# Mutating a nanobody against a Comamonas phage ABA sandwich domain-containing protein

The target is a phage ABA sandwich domain-containing protein from Comamonas, possibly just one domain of it: MTDRELLEAAAKSMGFKDFSFTDMRGWGEARYGLSEGICADELDDYWNPLVDGNAALNLAVVHGMEVSFHHGLGQALAVVPGHSRGRGEYWQAGKPMEATRRAIVRAAAAIQQAKEAQ

The starting nanobody, numbered sequentially along its chain: QVQLVESGGGSVQPGESLRLSCQASGRPVSKFDMAWYRQAPGKQRELVARIARVGRTGYGDSAWGRFTISRDNTRNTVYLQMTSLNVEDTAVYYCNGRKSGSSSSEPPEEYWGRGTQVTVSS

Computed backbone of the complex, before any changes:
């Protein structure tokens, strides 16, 4: 899945309605905060848990995720209890926070895809 | 569908101000990323200012510090306040609205106005 597809699935898992994806990159990014993400009437700003730690944490809380770290493997793992296997992301060269956010988003997207397959 | 109609263009002297308006019909501007573009003769169309659906604003380098984009949802209108105009600001200014939808598999929506002429000359 692309990052946009992951964000859209995660947004659906949060119950956001009539949302859209916005990308403002490439025209004065230094003059703005977040440059891309989900916009919805429920939100006061862009929503992008791939780059925003607070959004990722809230996504994990809403789904009751267990998040663990295997430093010997360089892995962050996000698991939703009672569902399929968790989603792991490996980090290299000191990017454990990015991997953690990605594992959380992938786990939320997987829950949403499983609901839609039913 | 959506129709965008620009107004407020005209001829002014350097240093003067103009306010452009873009009135939308068919759909609320609050559901779109709205923008102003401009095109001078012989040049590529360039982004001047953008207001995201969530209300965040952004400006191209040529407009930063001089122009202000704003949105009035009750009038279904987007504005461009232009100050400290110079001859390089002479162009046709176009209103634009975009919406990507709730799925990347949905076709994007994009609408353009017909443009309004701004001329800055001494």
């Amino acid at each position: 899945m692309t990052d946009r597809e992951l964000l859209e699935a995660a947004a659906k898992s949060m119950g956001f309605k009539d949302f859209s994806f916005t990308d403002m990159r490439g025209w004065g990014e230094a003059r703005y905060g977040l440059s891309e993400g989900i916009c919805a009437d429920e939100l006061d700003d862009y929503w992008n848990p791939l780059v925003d730690g607070n959004a990722a944490l809230n996504l994990a809380v809403v789904h009751g995720m267990e998040v663990s770290f295997h430093h010997g493997l360089g892995q962050a793992l996000a698991v939703v209890p009672g569902h399929s296997r968790g989603r792991g992301e490996y980090w290299q060269a000191g990017k454990p926070m990015e991997a953690t956010r990605r594992a959380i988003v992938r786990a939320a997207a997987a829950i949403q895809q499983a609901k839609e397959a039913q | 569908q959506v129709q965008l109609v620009e107004s407020g263009g005209g001829s002014v002297q350097p240093g003067e101000s103009l306010r452009l308006s873009c009135q939308a019909s068919g759909r609320p501007v609050s559901k779109f990323d709205m923008a102003w573009y401009r095109q001078a003769p012989g040049k590529q169309r360039e982004l001047v200012a953008r207001i995201a659906r969530v209300g965040r604003t952004g400006y191209g380098d040529s407009a930063w510090g001089r122009f202000t984009i704003s949105r009035d949802n009750t009038r279904n209108t987007v504005y461009l306040q232009m100050t400290s105009l110079n001859v390089e600001d002479t162009a046709v200014y176009y209103c634009n609205g975009r919406k990507s939808g709730s799925s990347s598999s949905e076709p994007p929506e994009e609408y353009w106005g017909r443009g309004t002429q701004v001329t800055v000359s001494s």

All structures and effects on binding described here are computer predictions, not measurements.

## Round 1: K99R

K99R, in the binder's CDR3, is predicted to improve binding. Lys99 forms a salt bridge with Asp18 in a target loop. Arginine keeps that bridge, adds a hydrogen bond to the Asp18 backbone and packs against the target's Ser20. Its broad, flat guanidinium group probably helps by reaching more partners with the same charge. This becomes the working design.

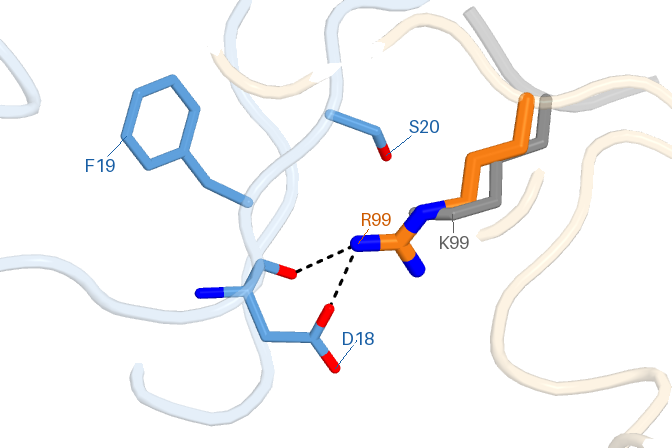
K99R beside Asp18, Phe19 and Ser20, with the old side chain in gray, the new one in orange and target residues in blue. Only one of the repeated predictions is pictured each time, with dashes for its possible hydrogen bonds; some don't hold up in repeat predictions, and the text doesn't count them.

## Round 2: S100D/S102N

With S100D/S102N, both in CDR3, the design ranks higher. Ser100 hydrogen-bonds to the backbone of the target's Phe21. Asp100 holds that strand backbone to backbone and also forms a salt bridge with Arg4 on a target helix. Asn102 rests on the target's Phe19, as serine does, and adds a hydrogen bond to the backbone of nearby Lys17. Either mutation could account for the gain, and both are carried forward.

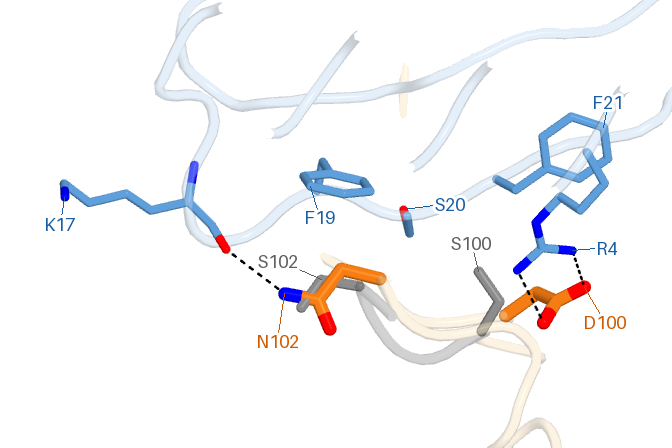
S100D/S102N with target residues Arg4, Lys17, Phe19, Ser20 and Phe21.

## Round 3: R50G

R50G, in CDR2, leaves predicted binding about the same. Arg50 hydrogen-bonds to the backbone of the target's Asp23 and packs on Met24, whereas glycine only grazes the target's Trp27. Meanwhile, a hydrogen bond to the target's Glu8 passes from the binder's Ser104 backbone to Ser103. The arginine's contacts look useful but apparently contribute little overall. With nothing gained, Arg50 stays.

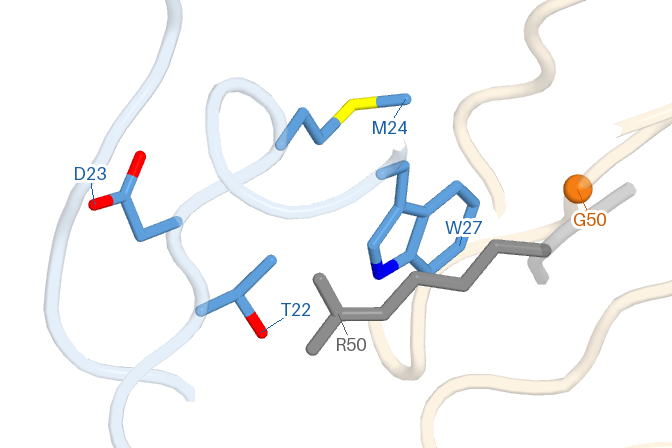
R50G near the target's Thr22, Asp23, Met24 and Trp27.

## Round 4: N102T

N102T makes a poorer predicted binder. Threonine still packs on the target's Phe19 but loses asparagine's hydrogen bond to the Lys17 backbone. A short, branched side chain may not reach as far as the amide does. The working design keeps Asn102.

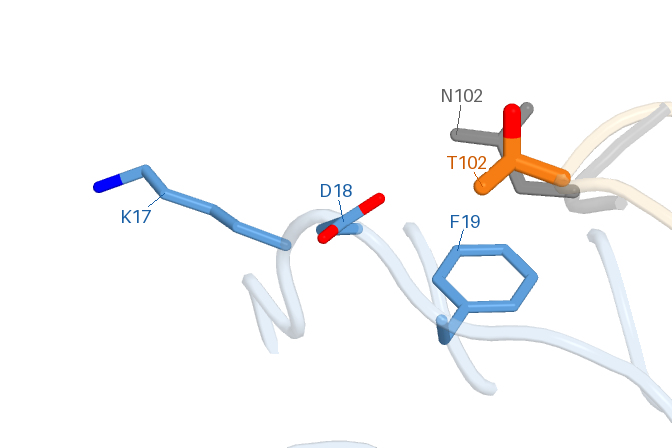
N102T next to target residues Lys17, Asp18 and Phe19.

## Round 5: R53K/S103I

By the model, R53K/S103I is far less likely to bind, and no reliable complex emerges. In CDR2, Arg53 forms a salt bridge with the target's Asp41, packs on Cys39 and hydrogen-bonds to Ser20 and the Asp18 backbone. Ser103 in CDR3 merely brushes the target's Glu8.

Lysine has arginine's charge but cannot spread hydrogen bonds so widely. That makes R53K the likelier cause, although the isoleucine may contribute. Neither is kept.

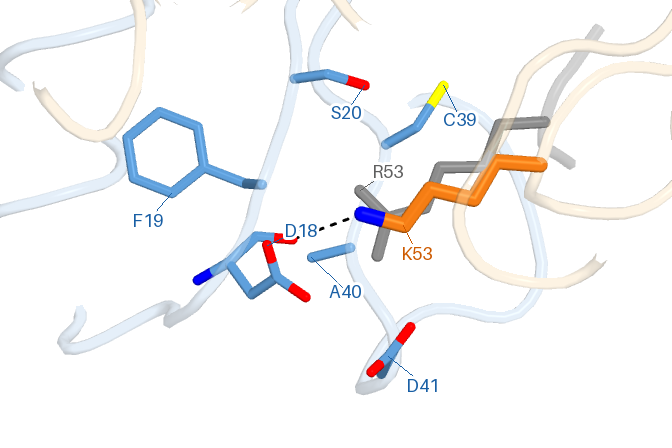
R53K among the target's Asp18, Ser20, Cys39 and Asp41.

## Round 6: G101P

G101P, in CDR3, ranks far lower. The backbone hydrogen bond from this position to the target's Arg4 survives, and the Glu8 bond moves from the binder's Ser104 to Ser103, as it does harmlessly in round 3. The contacts therefore do not explain the drop. Proline may restrict a loop shape that glycine allows. Gly101 is retained.

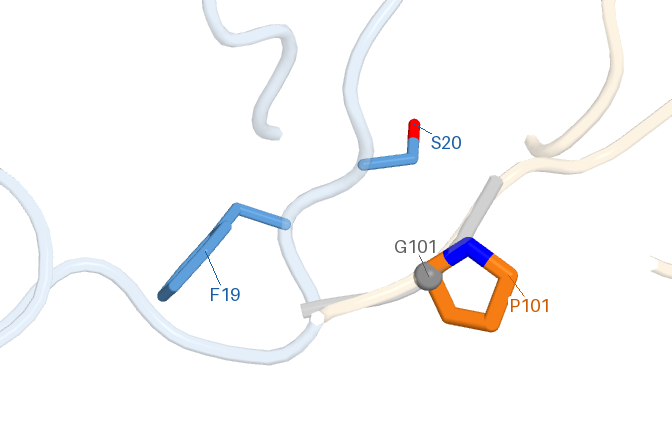
G101P alongside target residues Phe19 and Ser20.

## Round 7: D33I/T57D

D33I/T57D is predicted to impair binding severely, leaving the model unable to place the nanobody with confidence. Asp33 in CDR1 packs against and hydrogen-bonds to Thr22 on a target strand, and an isoleucine side chain cannot make that bond. Thr57 in CDR2 only skims the target's Met24 and Glu29, so aspartate there could bring like charges together. Either explanation is plausible, and both mutations are dropped.

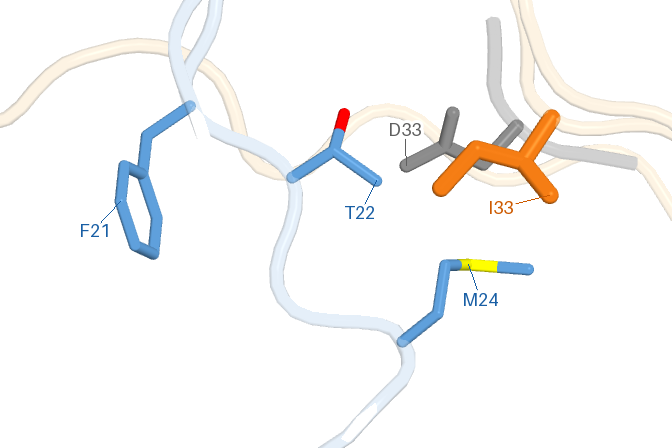
D33I by the target's Phe21, Thr22 and Met24.

## Round 8: N102W

N102W is expected to reduce affinity sharply. In place of asparagine's modest contacts with Lys17 and Phe19, tryptophan packs against the target's Arg4, Leu7, Glu8, Phe19, Ser20, Phe21 and Ile38, and hydrogen-bonds to the Ser20 backbone. The Lys17 bond is lost, as is the one from the binder's Ser104 to Glu8.

More contact need not mean a better fit: the large ring may be crowding the space between the target's helix and strand. Asn102 remains.

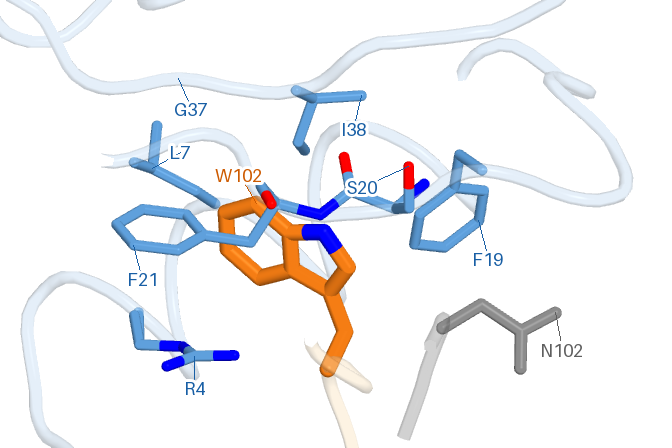
N102W surrounded by target residues including Arg4, Leu7, Phe19, Phe21 and Ile38.

## Round 9: R99Y

The design ranks lower with R99Y. Tyrosine still packs on the target's Ser20, but offers Asp18 a neutral hydrogen bond where arginine makes a salt bridge. Together with round 1, this suggests that the position benefits from positive charge, best supplied by a guanidinium group. Arg99 stays.

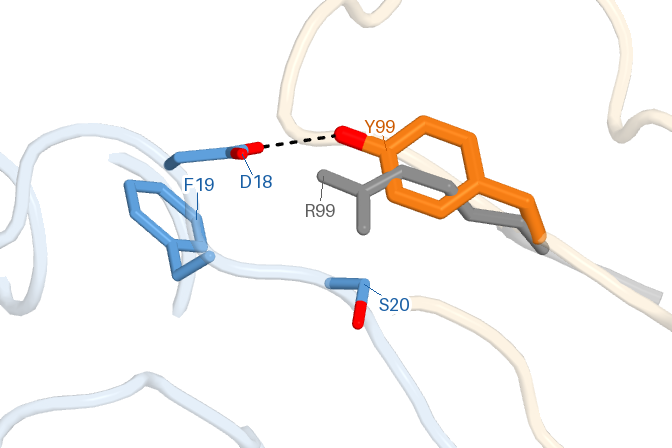
R99Y facing the target's Asp18, Phe19 and Ser20.

## Round 10: D100I

D100I is less likely to bind, by the model. Isoleucine preserves the backbone pairing with the target's Phe21 and adds packing on that residue, while the binder's Arg50 picks up contact with the target's Glu29. These gains apparently fail to cover the lost salt bridge to Arg4. Asp100 is kept, and the result supports the idea that its charge helps in round 2.

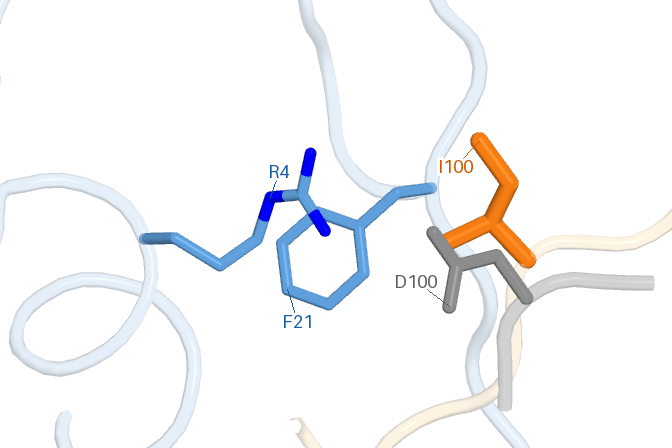
D100I with target residues Arg4 and Phe21.

## Round 11: D33E/S103R

D33E/S103R gives a much poorer predicted binder. Glu33 reproduces aspartate's packing and hydrogen bond with the target's Thr22. Arg103, replacing a serine that hardly meets the target, brings positive charge close to the target's Arg4. The binder's Ser104 trades its bond to Glu8 for one to Lys12, and its Glu106 ends up near the target's Asp18.

These like-charge encounters are a reasonable explanation, but a cost from the longer Glu33 cannot be excluded. The working design is unchanged.

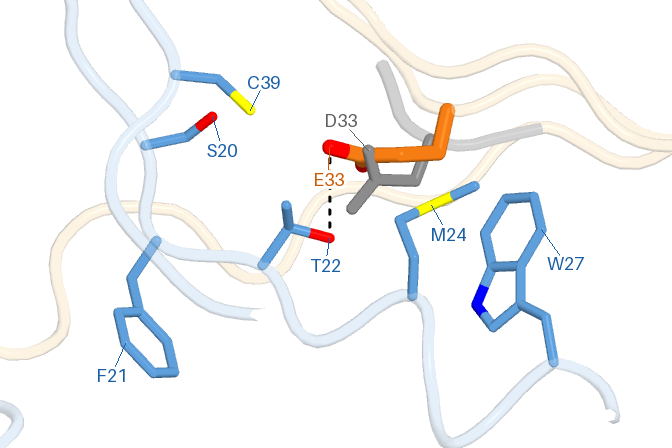
D33E near the target's Ser20, Phe21, Thr22 and Met24.

## Round 12: R50D

R50D is predicted to impair binding. Aspartate packs on the target's Trp27 and gives up arginine's contacts with Asp23 and Met24. Since glycine sheds those at no apparent cost, the trouble probably lies in what aspartate introduces.

CDR3 also rearranges. Asp100 loses its salt bridge to the target's Arg4, bonding to it through the backbone instead, and Gly101 takes over the pairing with the target's Phe21. An added negative charge facing this largely acidic target may unsettle the fit. Arg50 is retained.

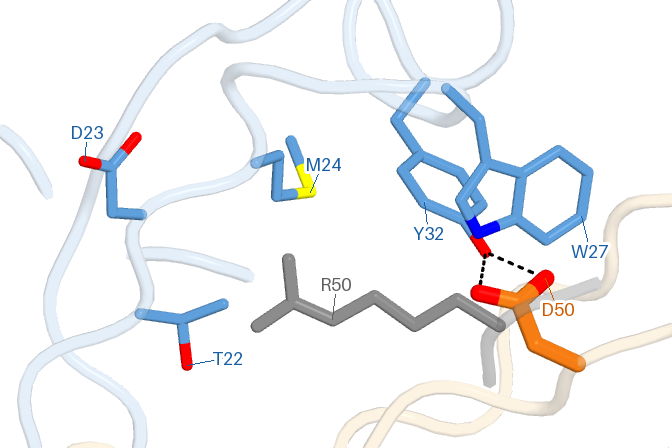
R50D beside target residues Asp23, Met24, Trp27 and Tyr32.

## Round 13: R53K/Y59D

R53K/Y59D, both in CDR2, ranks far lower and yields no trustworthy binding pose. Lysine again replaces the arginine that links the target's Asp18, Ser20, Cys39 and Asp41, while Tyr59 has only glancing contact with the target's Trp27. Failure with another partner mutation strengthens the suspicion against Lys53, though neither round tests it alone. Both mutations are discarded.

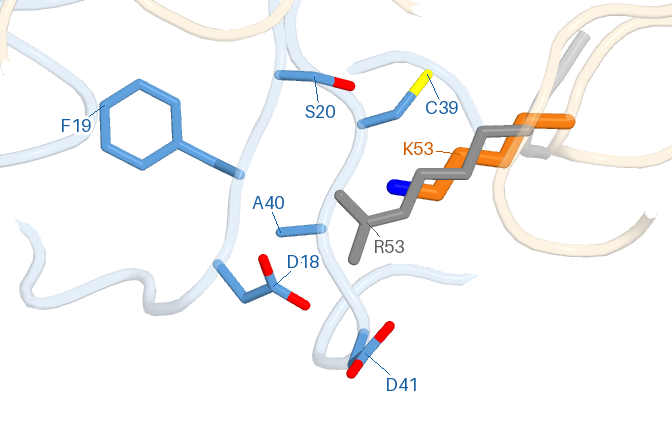
R53K with the target's Asp18, Ser20, Cys39, Ala40 and Asp41.

## Round 14: A52S/R56V

A52S/R56V is expected to reduce affinity greatly, and the model finds no convincing arrangement of the complex. Both positions are in CDR2. Ala52 packs on the target's Met24, while Arg56 lies against the target's Tyr46 and forms a salt bridge with Asp45. Serine puts a hydroxyl at a nonpolar contact, and valine has neither the reach nor the polar tip of arginine. Their effects cannot be separated, and neither goes forward.

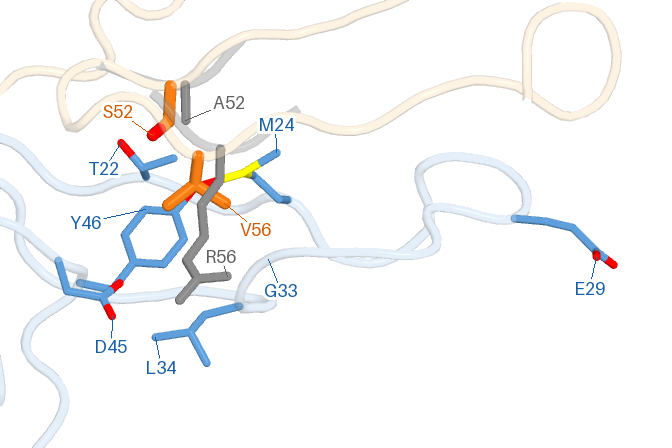
A52S/R56V near target residues Met24, Asp45 and Tyr46.

## Round 15: A52P

A52P is a poorer predicted binder. Proline keeps alanine's packing on the target's Met24 and also reaches Tyr46, but the binder's Arg56 loses its contacts with both Asp45 and Tyr46. The rigid ring may reshape CDR2, gaining a local contact at a neighbor's expense. Ala52 stays.

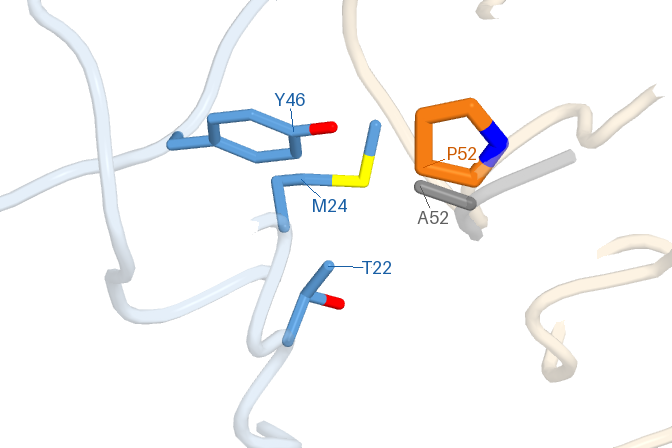
A52P against the target's Thr22, Met24 and Tyr46.

## Round 16: D33I/R50I

With D33I/R50I, the nanobody is less likely to bind, by the model. The original residues' contacts with the target's Thr22, Asp23 and Met24 disappear. Both isoleucines pack on the target's Trp27, Ile50 also meets Tyr32, and the pose shifts, bringing the binder's Leu47 and Arg98 onto those rings too.

In CDR3, Asp100 lets go of the target's Arg4 and Phe21, and Ser104 loses Glu8. The new hydrophobic packing seems a poor trade for these polar contacts, so the pair is rejected. Ile33 does permit a pose here, which suggests it is not solely responsible for round 7.

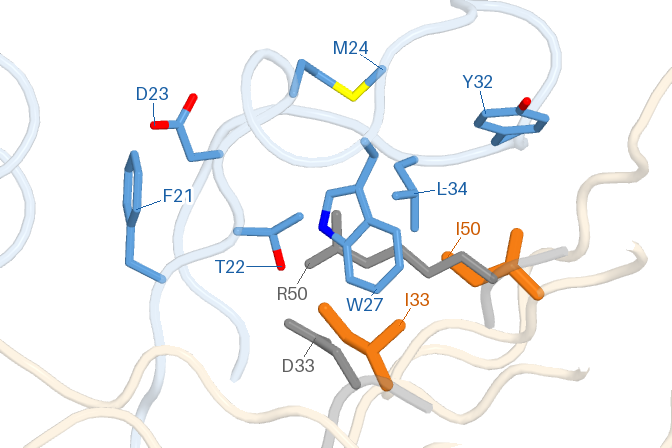
R50I/D33I with target residues Thr22, Met24, Trp27 and Tyr32.

## Round 17: R56E

R56E is expected to enhance affinity. It gives up the salt bridge to the target's Asp45, but glutamate keeps the packing on Tyr46, adds packing on Met24 and Ser35, and hydrogen-bonds to Ser35 and Tyr46.

A carboxylate is a good acceptor for serine and tyrosine hydroxyls, and this site seems to suit it better than the Asp45 pairing suits arginine. Even on an acidic target, the immediate neighbors can favor an acidic side chain. Glu56 joins the working design.

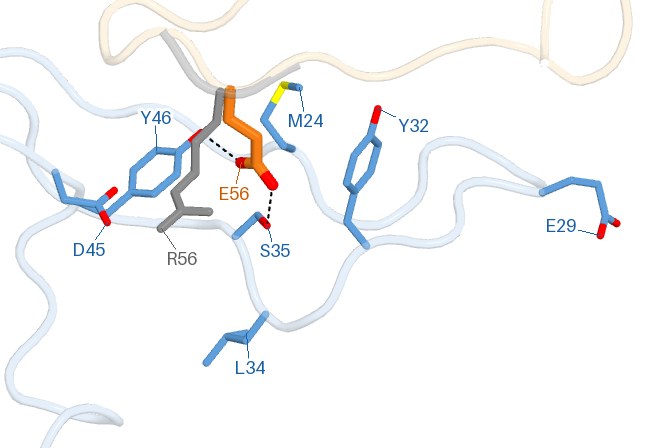
R56E among the target's Met24, Ser35, Asp45 and Tyr46.

## Round 18: R53M

R53M is predicted to impair binding drastically, with no dependable pose remaining. In the working design, Arg53 bridges to the target's Asp41, packs on Cys39 and Ala40, and hydrogen-bonds to Ser20 and the backbones of Asp18 and Cys39. Methionine is long and flexible but has neither the charge nor the hydrogen-bond donors. This single mutation gives the clearest evidence that the interface depends on Arg53, which is kept.

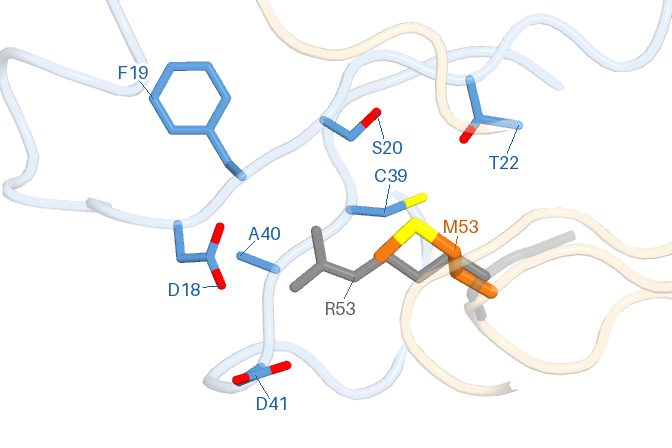
R53M near target residues Asp18, Ser20, Cys39, Ala40 and Asp41.

## Round 19: E56K/R99Y

E56K/R99Y ranks far lower. Lys56 restores a salt bridge to the target's Asp45 and still packs on Tyr46, but loses glutamate's hydrogen bonds to Ser35 and Tyr46. Tyr99 again exchanges the Asp18 salt bridge for a hydrogen bond. The pose shifts, and the binder's Arg50 and Ala52 come away from the target's Met24.

R99Y alone causes a smaller drop in round 9, on an earlier working design, so lysine probably adds to the cost. Neither mutation is adopted.

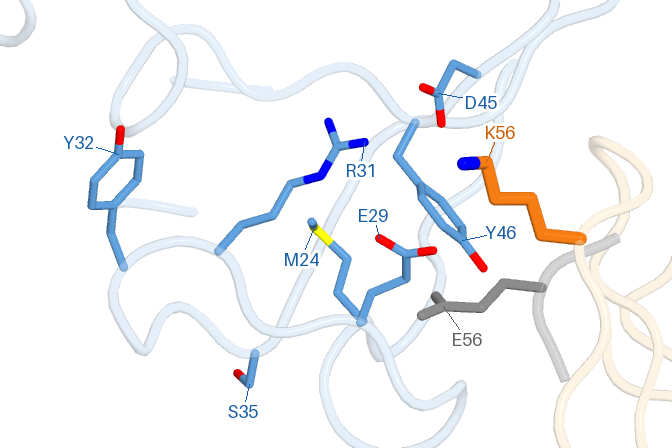
E56K with the target's Met24, Ser35, Asp45 and Tyr46.

## The resulting design: R56E/K99R/S100D/S102N

The best design overall comes from round 17. It is a much better predicted binder than the starting nanobody, although confidence in its modelled interface is only moderate.

Its sequence: QVQLVESGGGSVQPGESLRLSCQASGRPVSKFDMAWYRQAPGKQRELVARIARVGETGYGDSAWGRFTISRDNTRNTVYLQMTSLNVEDTAVYYCNGRRDGNSSSEPPEEYWGRGTQVTVSS

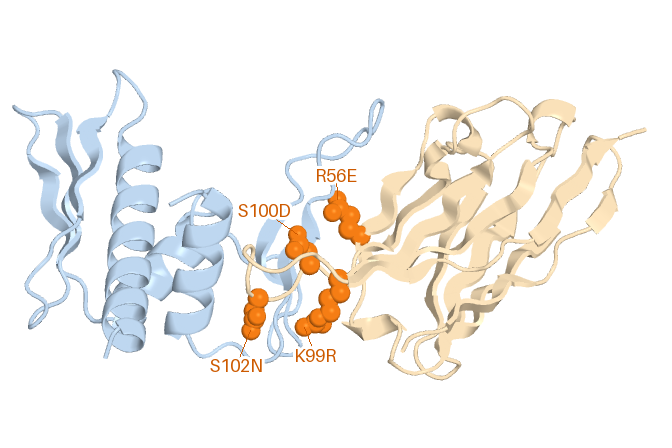
The whole final complex, with the target in pale blue, the binder in pale orange and side chains that differ from the start as orange spheres.

## What this target wants from a binder

The predictions favor arginines at binder positions 53 and 99, facing the target's acidic loop residues Asp41 and Asp18, where they combine charge with backbone hydrogen bonds. Position 53 looks especially intolerant, as every variant without its arginine loses a credible pose. Acidic side chains are favored where they have specific partners: aspartate at 100 for the target's Arg4, and glutamate at 56 for its Ser35 and Tyr46.

Along the target's Phe19 to Thr22 stretch, the model prefers glycine at binder position 101 and a modest polar residue at 102. Asparagine beats threonine and tryptophan there, although its Lys17 bond is absent from the final model, leaving the reason uncertain. Small, nonpolar Ala52 suits the target's Met24. Asp33 holds the target's Thr22, but is never changed alone. The binder's Lys31, bridging to Asp18 and Asp41, and its Leu47 and Val54, packing on Trp27 and Tyr46 respectively, are untested. Arg50 appears dispensable, though aspartate is a poor substitute.

The predictions argue against proline at 52 or 101, a bulky ring at 102, hydrophobic replacements for the charged anchors and, more tentatively, positive charge at 103 near the target's Arg4. Overall, they favor well-placed polar side chains that preserve the fit of CDR2 and CDR3 over ones that simply touch more of the target.